A minibinder against the bacterial crossover junction endodeoxyribonuclease RuvC

Target sequence: MIILGLDPALCITGYGVIQVKGSLIALCEAGIIKTSAKDPAPMRLDKIYRGVIKLIEDTKPDCLVLEKIYSHYRHPATSYVLGQARGVICLAAAEKNIPFFEYAATRIKKAIVGKGLASKSQVQRMVAGTLGLKNLPGYMDVTDALALAIAHSYIAKVKI

Starting binder sequence: SELERFLHFELDIHGRLLPVMVSIPDRIDPDEPTLDPEAASVTLADGRRLSLTEEAERFGRAPDREEVRRMAERFLRRVLQ

The site on RuvC comprises a strand running from Leu27 to Lys34, nearby Tyr15, and a helical face bearing Lys47, Arg50, Gly51, Lys54, Leu55 and Asp58. The binder's first strand pairs with the target strand through backbone hydrogen bonds, while its second strand meets the helix.

All structures and outcomes here are computed predictions, with no binding measurement behind them. Each step is compared with the parent sequence, the best design up to that point.

1. Phe6Ala+Thr43Trp ranks about level with the parent sequence. Binder residue 6 keeps its backbone hydrogen bond to target Ala30 but trades packing on Ala30 and Gly31 for Tyr139. Trp43, in the fourth strand, rests on target Pro137, whereas threonine only grazed Leu136. The changes may offset each other or matter little, and neither is kept.

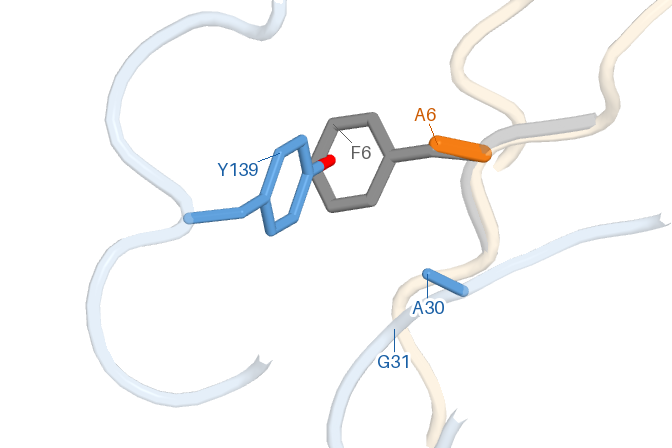
Phe6Ala beside target Ala30, Gly31 and Tyr139, with the old side chain gray, the new one orange and target residues blue. These views use one predicted model apiece and draw its polar contacts as dashes; the discussion ignores those that don't recur across predictions.

2. Arg5His+Arg65Phe is strongly disfavored by the calculation. Binder Arg5 forms salt bridges with target Glu29 and Asp58; the shorter, largely neutral histidine instead hydrogen-bonds to Tyr15 and Glu29. Phe65, in the second helix, lies against Glu29 but cannot reproduce arginine's hydrogen bond to the target Cys28 backbone. The pose shifts and binder His8 loses its hydrogen bonds. Either change could be responsible.

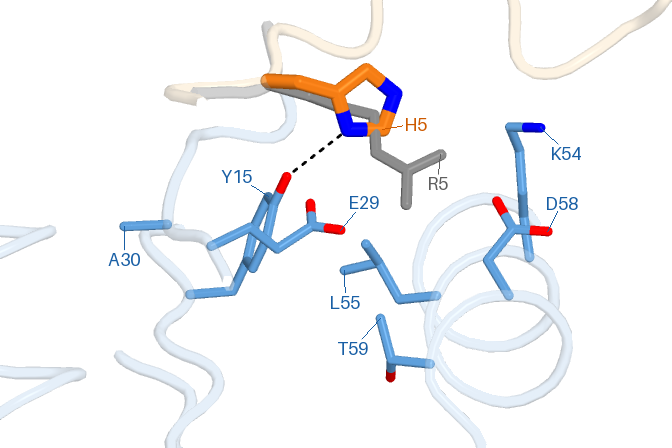
Arg5His with target Tyr15, Glu29, Lys54 and Asp58.

3. Pro33Leu is predicted to destabilize the complex severely. Pro33, in the binder's third strand, has no steady contact with the target, and the variant cannot be placed with confidence. No lost contact accounts for this result.

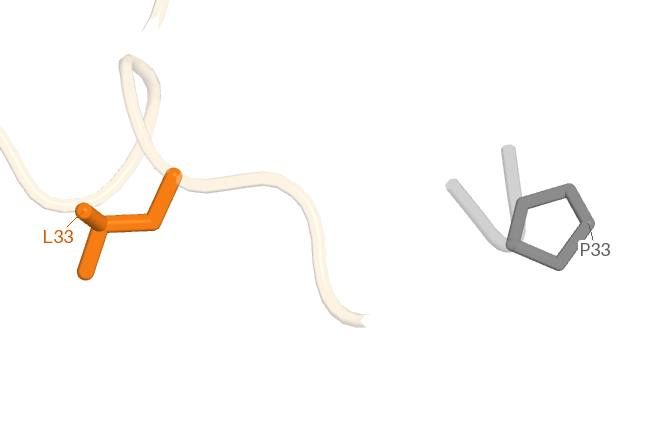
Pro33Leu, with the variant overlaid on the parent's pose and no target residue near enough to draw.

4. Ser1Ile ranks lower. Both serine and isoleucine at the binder's N-terminus merely brush target Lys34, and binder Glu4 gains a hydrogen bond to target Tyr139. The contacts do not explain the decline, though a hydrophobic side chain may gain little at a free chain end.

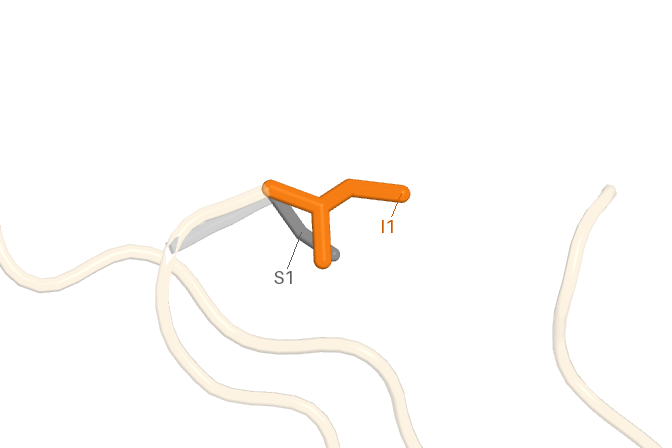
Ser1Ile, with no target residue near enough to draw.

5. Pro25Arg is computed to be favorable, and the variant becomes the parent sequence. Neither residue at this second-strand position steadily touches RuvC. Elsewhere, binder Ser1, Leu3 and Asp26 gain packing on target Lys47, Tyr15 and Lys54, respectively, while binder Glu2 loses its salt bridge to Lys47. The benefit is presumably indirect: replacing proline restores a backbone NH and may let the strand settle differently.

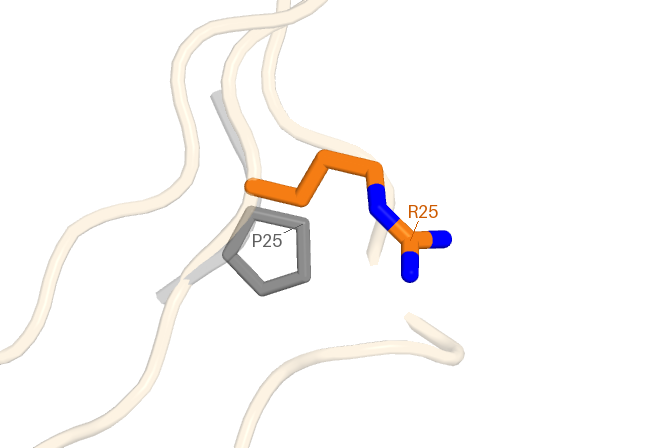
Pro25Arg, with no target residue within drawing range.

6. Pro33Leu+Glu38Arg is predicted to stabilize the complex, and both changes join Arg25 in the parent sequence. Binder residue 33 now lies against target Lys54, as proline or as leucine, while loop residue 38 makes no lasting contact either way. The backbones of binder Asp29 and Ala62 gain hydrogen bonds to target Arg50 and Lys54, and binder Asp26 loses its salt bridge to Lys54. Given step 3, the effect of Leu33 appears to depend on Arg25, Arg38 or both.

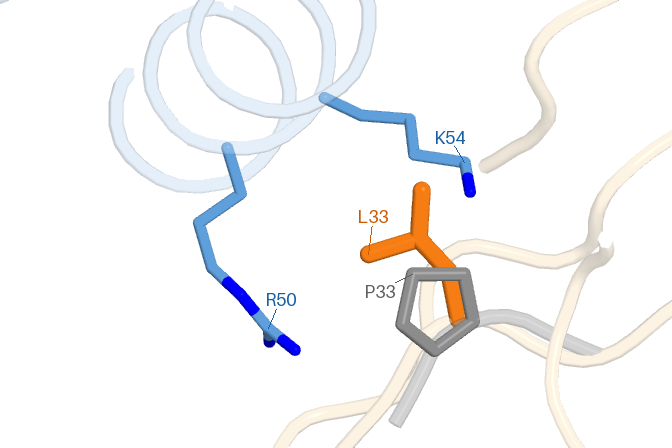
Pro33Leu beside target Arg50 and Lys54.

7. Ile28Pro+Asp29Phe ranks far lower. In the parent sequence, binder Ile28 packs against target Lys47 and Arg50, and the backbone at 28 and 29 hydrogen-bonds to those residues. Neither replacement holds a steady contact. Proline's restricted backbone may distort this end of the second strand, though phenylalanine could share the responsibility.

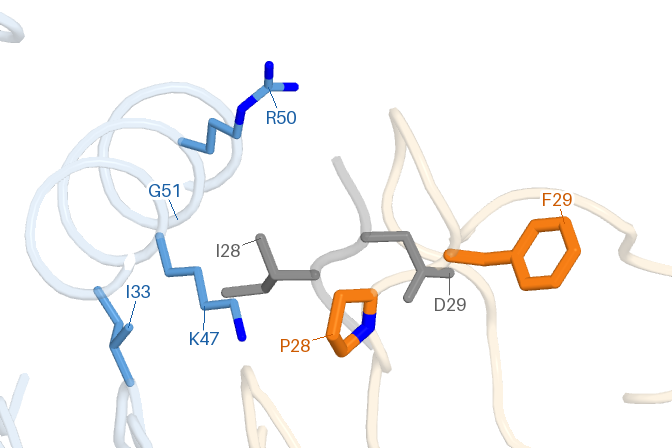
Ile28Pro+Asp29Phe with target Ile33, Lys47, Arg50 and Gly51.

8. The calculation disfavors Ile28Glu+Asp64Asn. Binder Glu28 forms a salt bridge with target Lys47, but the packing on Arg50 disappears, as do backbone hydrogen bonds from binder residues 28 to 30. Loop residue 64 remains peripheral. An ion pair seems a poor substitute for isoleucine lying along the aliphatic stems of these basic residues, although Asn64 is not tested alone.

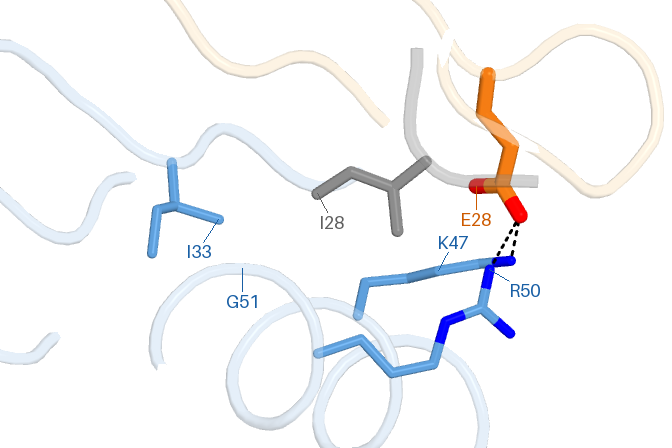
Ile28Glu with target Ile33, Lys47, Arg50 and Gly51.

9. Leu3Ala+Leu7Ile is computed to be highly unfavorable. Binder Leu3 nestles against target Tyr15, Lys54 and Leu55, whereas alanine only just reaches Ile32. Binder residue 7 still packs on target Glu29, but the pose moves. Emptying the hydrophobic patch between the target's strands and helix is a plausible cause, and branching at residue 7 may also contribute.

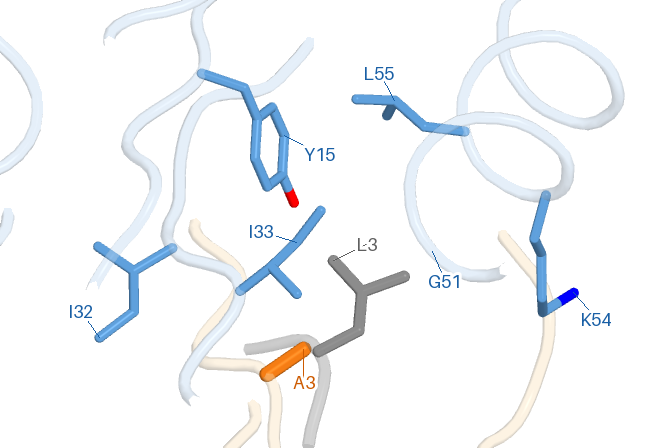
Leu3Ala with target Tyr15, Ile32, Lys54 and Leu55.

10. Glu2Asp+Asp29Ile falls far below the parent sequence in rank. Both binder positions retain their backbone hydrogen bonds, to target Lys34 and Arg50 respectively. Binder Ile28 loses its bond to target Lys47, while binder Glu32 gains one to Arg50. So modest a rearrangement leaves the large penalty unexplained, though isoleucine may suit these charged surroundings poorly.

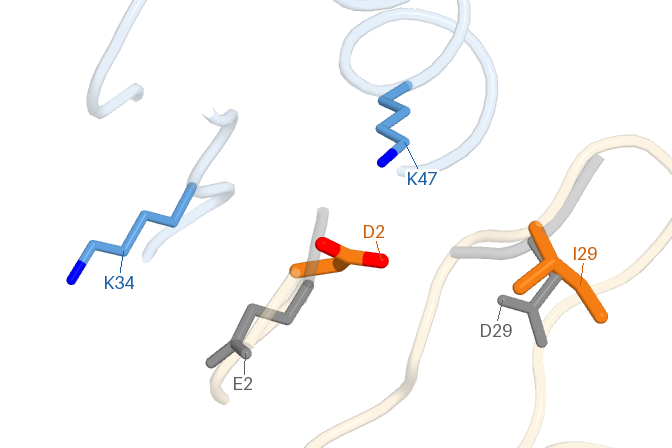
Glu2Asp+Asp29Ile with target Lys34 and Lys47.

11. Leu7Tyr is heavily disfavored. Tyrosine packs on target Glu29 as leucine does, but binder His8 loses its backbone pairing with target Cys28, and binder residues 28 and 29 lose their hydrogen bonds to the helix. A restored salt bridge between binder Asp26 and target Lys54 does not compensate. Together with step 9, this suggests that position 7 is sensitive to side-chain shape.

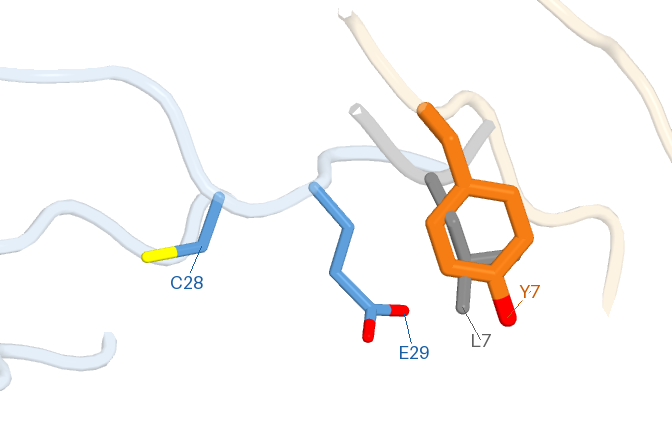
Leu7Tyr beside target Cys28 and Glu29.

12. Leu3Met+Asp29Asn leaves the ranking essentially unchanged and is not adopted. Binder Met3 keeps the contact with target Leu55 and exchanges Tyr15 and Lys54 for Ile33 and Gly51. Asn29 loses the backbone hydrogen bond to target Arg50, and binder Arg65 loses its salt bridge to Glu29. A flexible hydrophobic chain can apparently stand in for leucine, and a charge at binder position 29 seems dispensable.

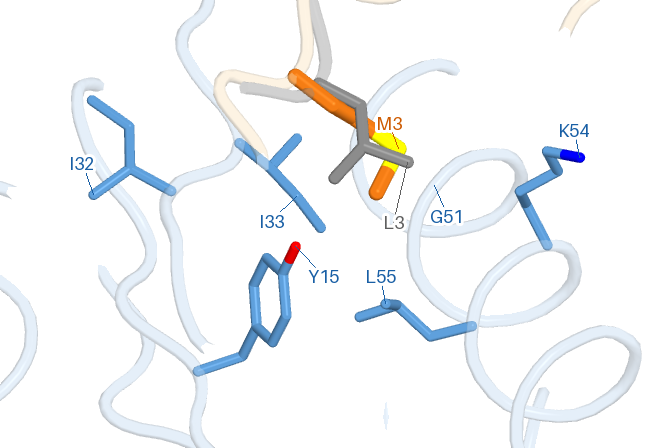
Leu3Met with target Tyr15, Ile33, Gly51, Lys54 and Leu55.

13. His8Tyr is computed to be neutral, so the parent sequence stands. Either ring at this first-strand position lies on target Leu27, and the backbone pairing with target Cys28 persists. The position appears to accept both aromatic side chains.

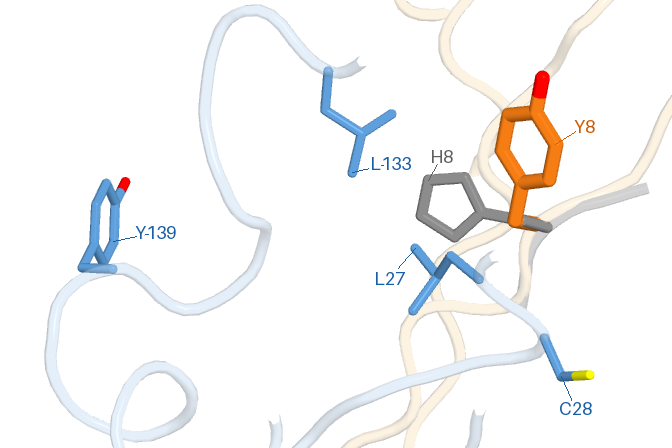
His8Tyr with target Leu27, Cys28, Leu133 and Tyr139.

14. With Met21Phe+Asp26Val, the rank hardly moves, and neither change is retained. In the binder's second strand, Phe21 reaches target Leu27, Leu133 and Pro137, where methionine has no steady contact. Val26 gives up aspartate's marginal contact with target Lys54. As in step 1, added aromatic packing near Pro137 brings no net predicted gain.

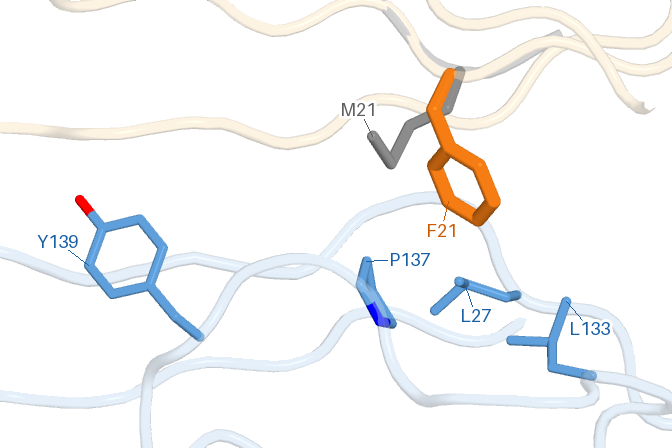
Met21Phe with target Leu27, Leu133, Pro137 and Tyr139.

15. Leu33Phe is neither favored nor disfavored, and leucine stays. The larger ring extends the contact from target Lys54 to Arg50 and Gly51. Meanwhile, the backbones of binder Ile28, Ala62 and Pro63 lose their hydrogen bonds to target Lys47 and Lys54. Broader packing may be balanced by these polar losses.

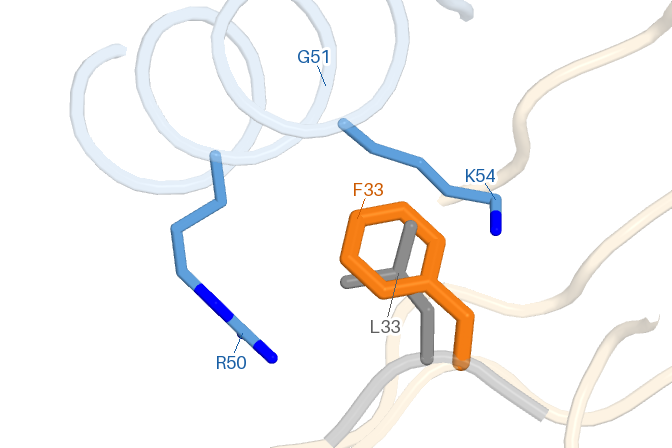
Leu33Phe against target Arg50, Gly51 and Lys54.

16. Ala62Arg is computed to be unfavorable. In this binder loop, Ala62 hydrogen-bonds through its backbone to target Lys54. Arginine forfeits that bond and forms a salt bridge with target Asp58, bringing its positive charge close to Lys54. Binder Leu3 also loses its packing on Lys54. Repulsion and crowding around the lysine probably outweigh the new ion pair.

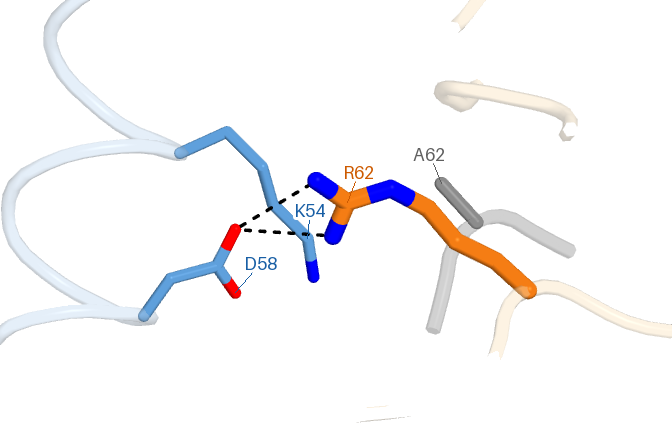
Ala62Arg beside target Lys54 and Asp58.

17. Leu3Phe+Arg65Glu is predicted to destabilize the complex greatly. No reliable pose emerges, so only the parent's contacts offer guidance. A rigid ring may not fit where binder Leu3 meets target Tyr15, Lys54 and Leu55. Glutamate at 65 would remove the hydrogen bond to the target Cys28 backbone and put a like charge near target Glu29. The two effects cannot be separated.

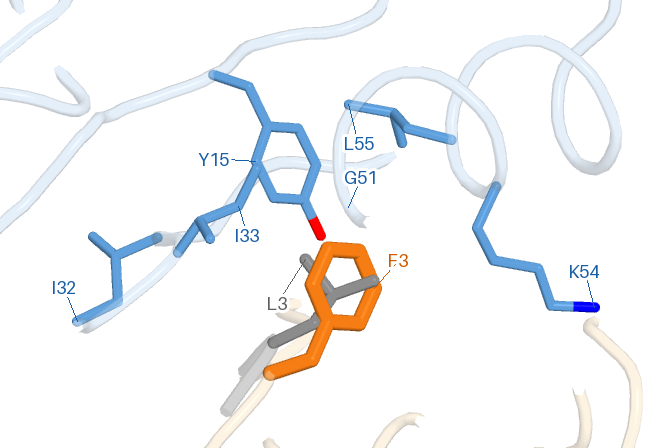
Leu3Phe with target Tyr15, Ile33, Lys54 and Leu55.

The best design is that of step 6, carrying Pro25Arg+Pro33Leu+Glu38Arg. It ranks far higher than the start, and its interface is predicted with confidence.

Final binder sequence: SELERFLHFELDIHGRLLPVMVSIRDRIDPDELTLDPRAASVTLADGRRLSLTEEAERFGRAPDREEVRRMAERFLRRVLQ

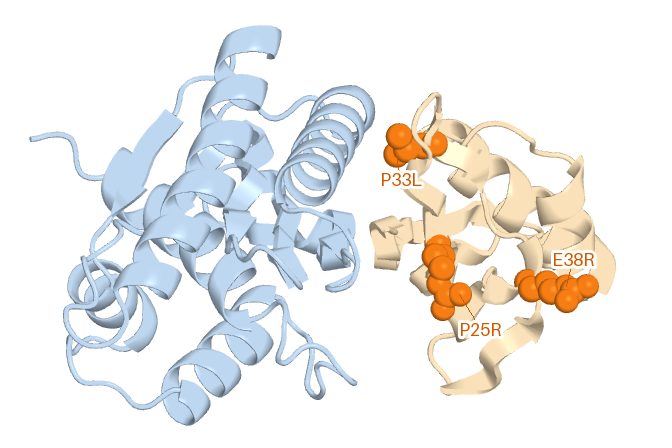
The final complex, with the target pale blue, the binder pale orange and side chains that differ from the start as orange spheres.

The predictions favor a binder whose residues 2, 4, 6 and 8 pair by their backbones with target Lys34, Ile32, Ala30 and Cys28. Along that strand they favor leucine at 7 and a medium-sized aliphatic side chain at 3, leucine or methionine, against target Leu55. Arg5 and Arg65 complement the acidic target Glu29, with Arg5 also reaching Asp58, although their importance is inferred from paired changes.

Against the target's basic helix, the calculation prefers hydrophobic packing and backbone hydrogen bonds to added salt bridges. That means isoleucine at binder position 28, a small polar residue at 29 and alanine at 62. Arginine is favored over proline at 25, and leucine or phenylalanine suits 33 in the presence of Arg25 and Arg38.

The changes to avoid are tyrosine at 7, arginine at 62, isoleucine at 1, and Leu33 alone in the starting sequence. On the weaker evidence of paired changes, the predictions also discourage alanine or phenylalanine at 3, proline or glutamate at 28, bulky hydrophobic residues at 29, and loss of the arginines at 5 and 65.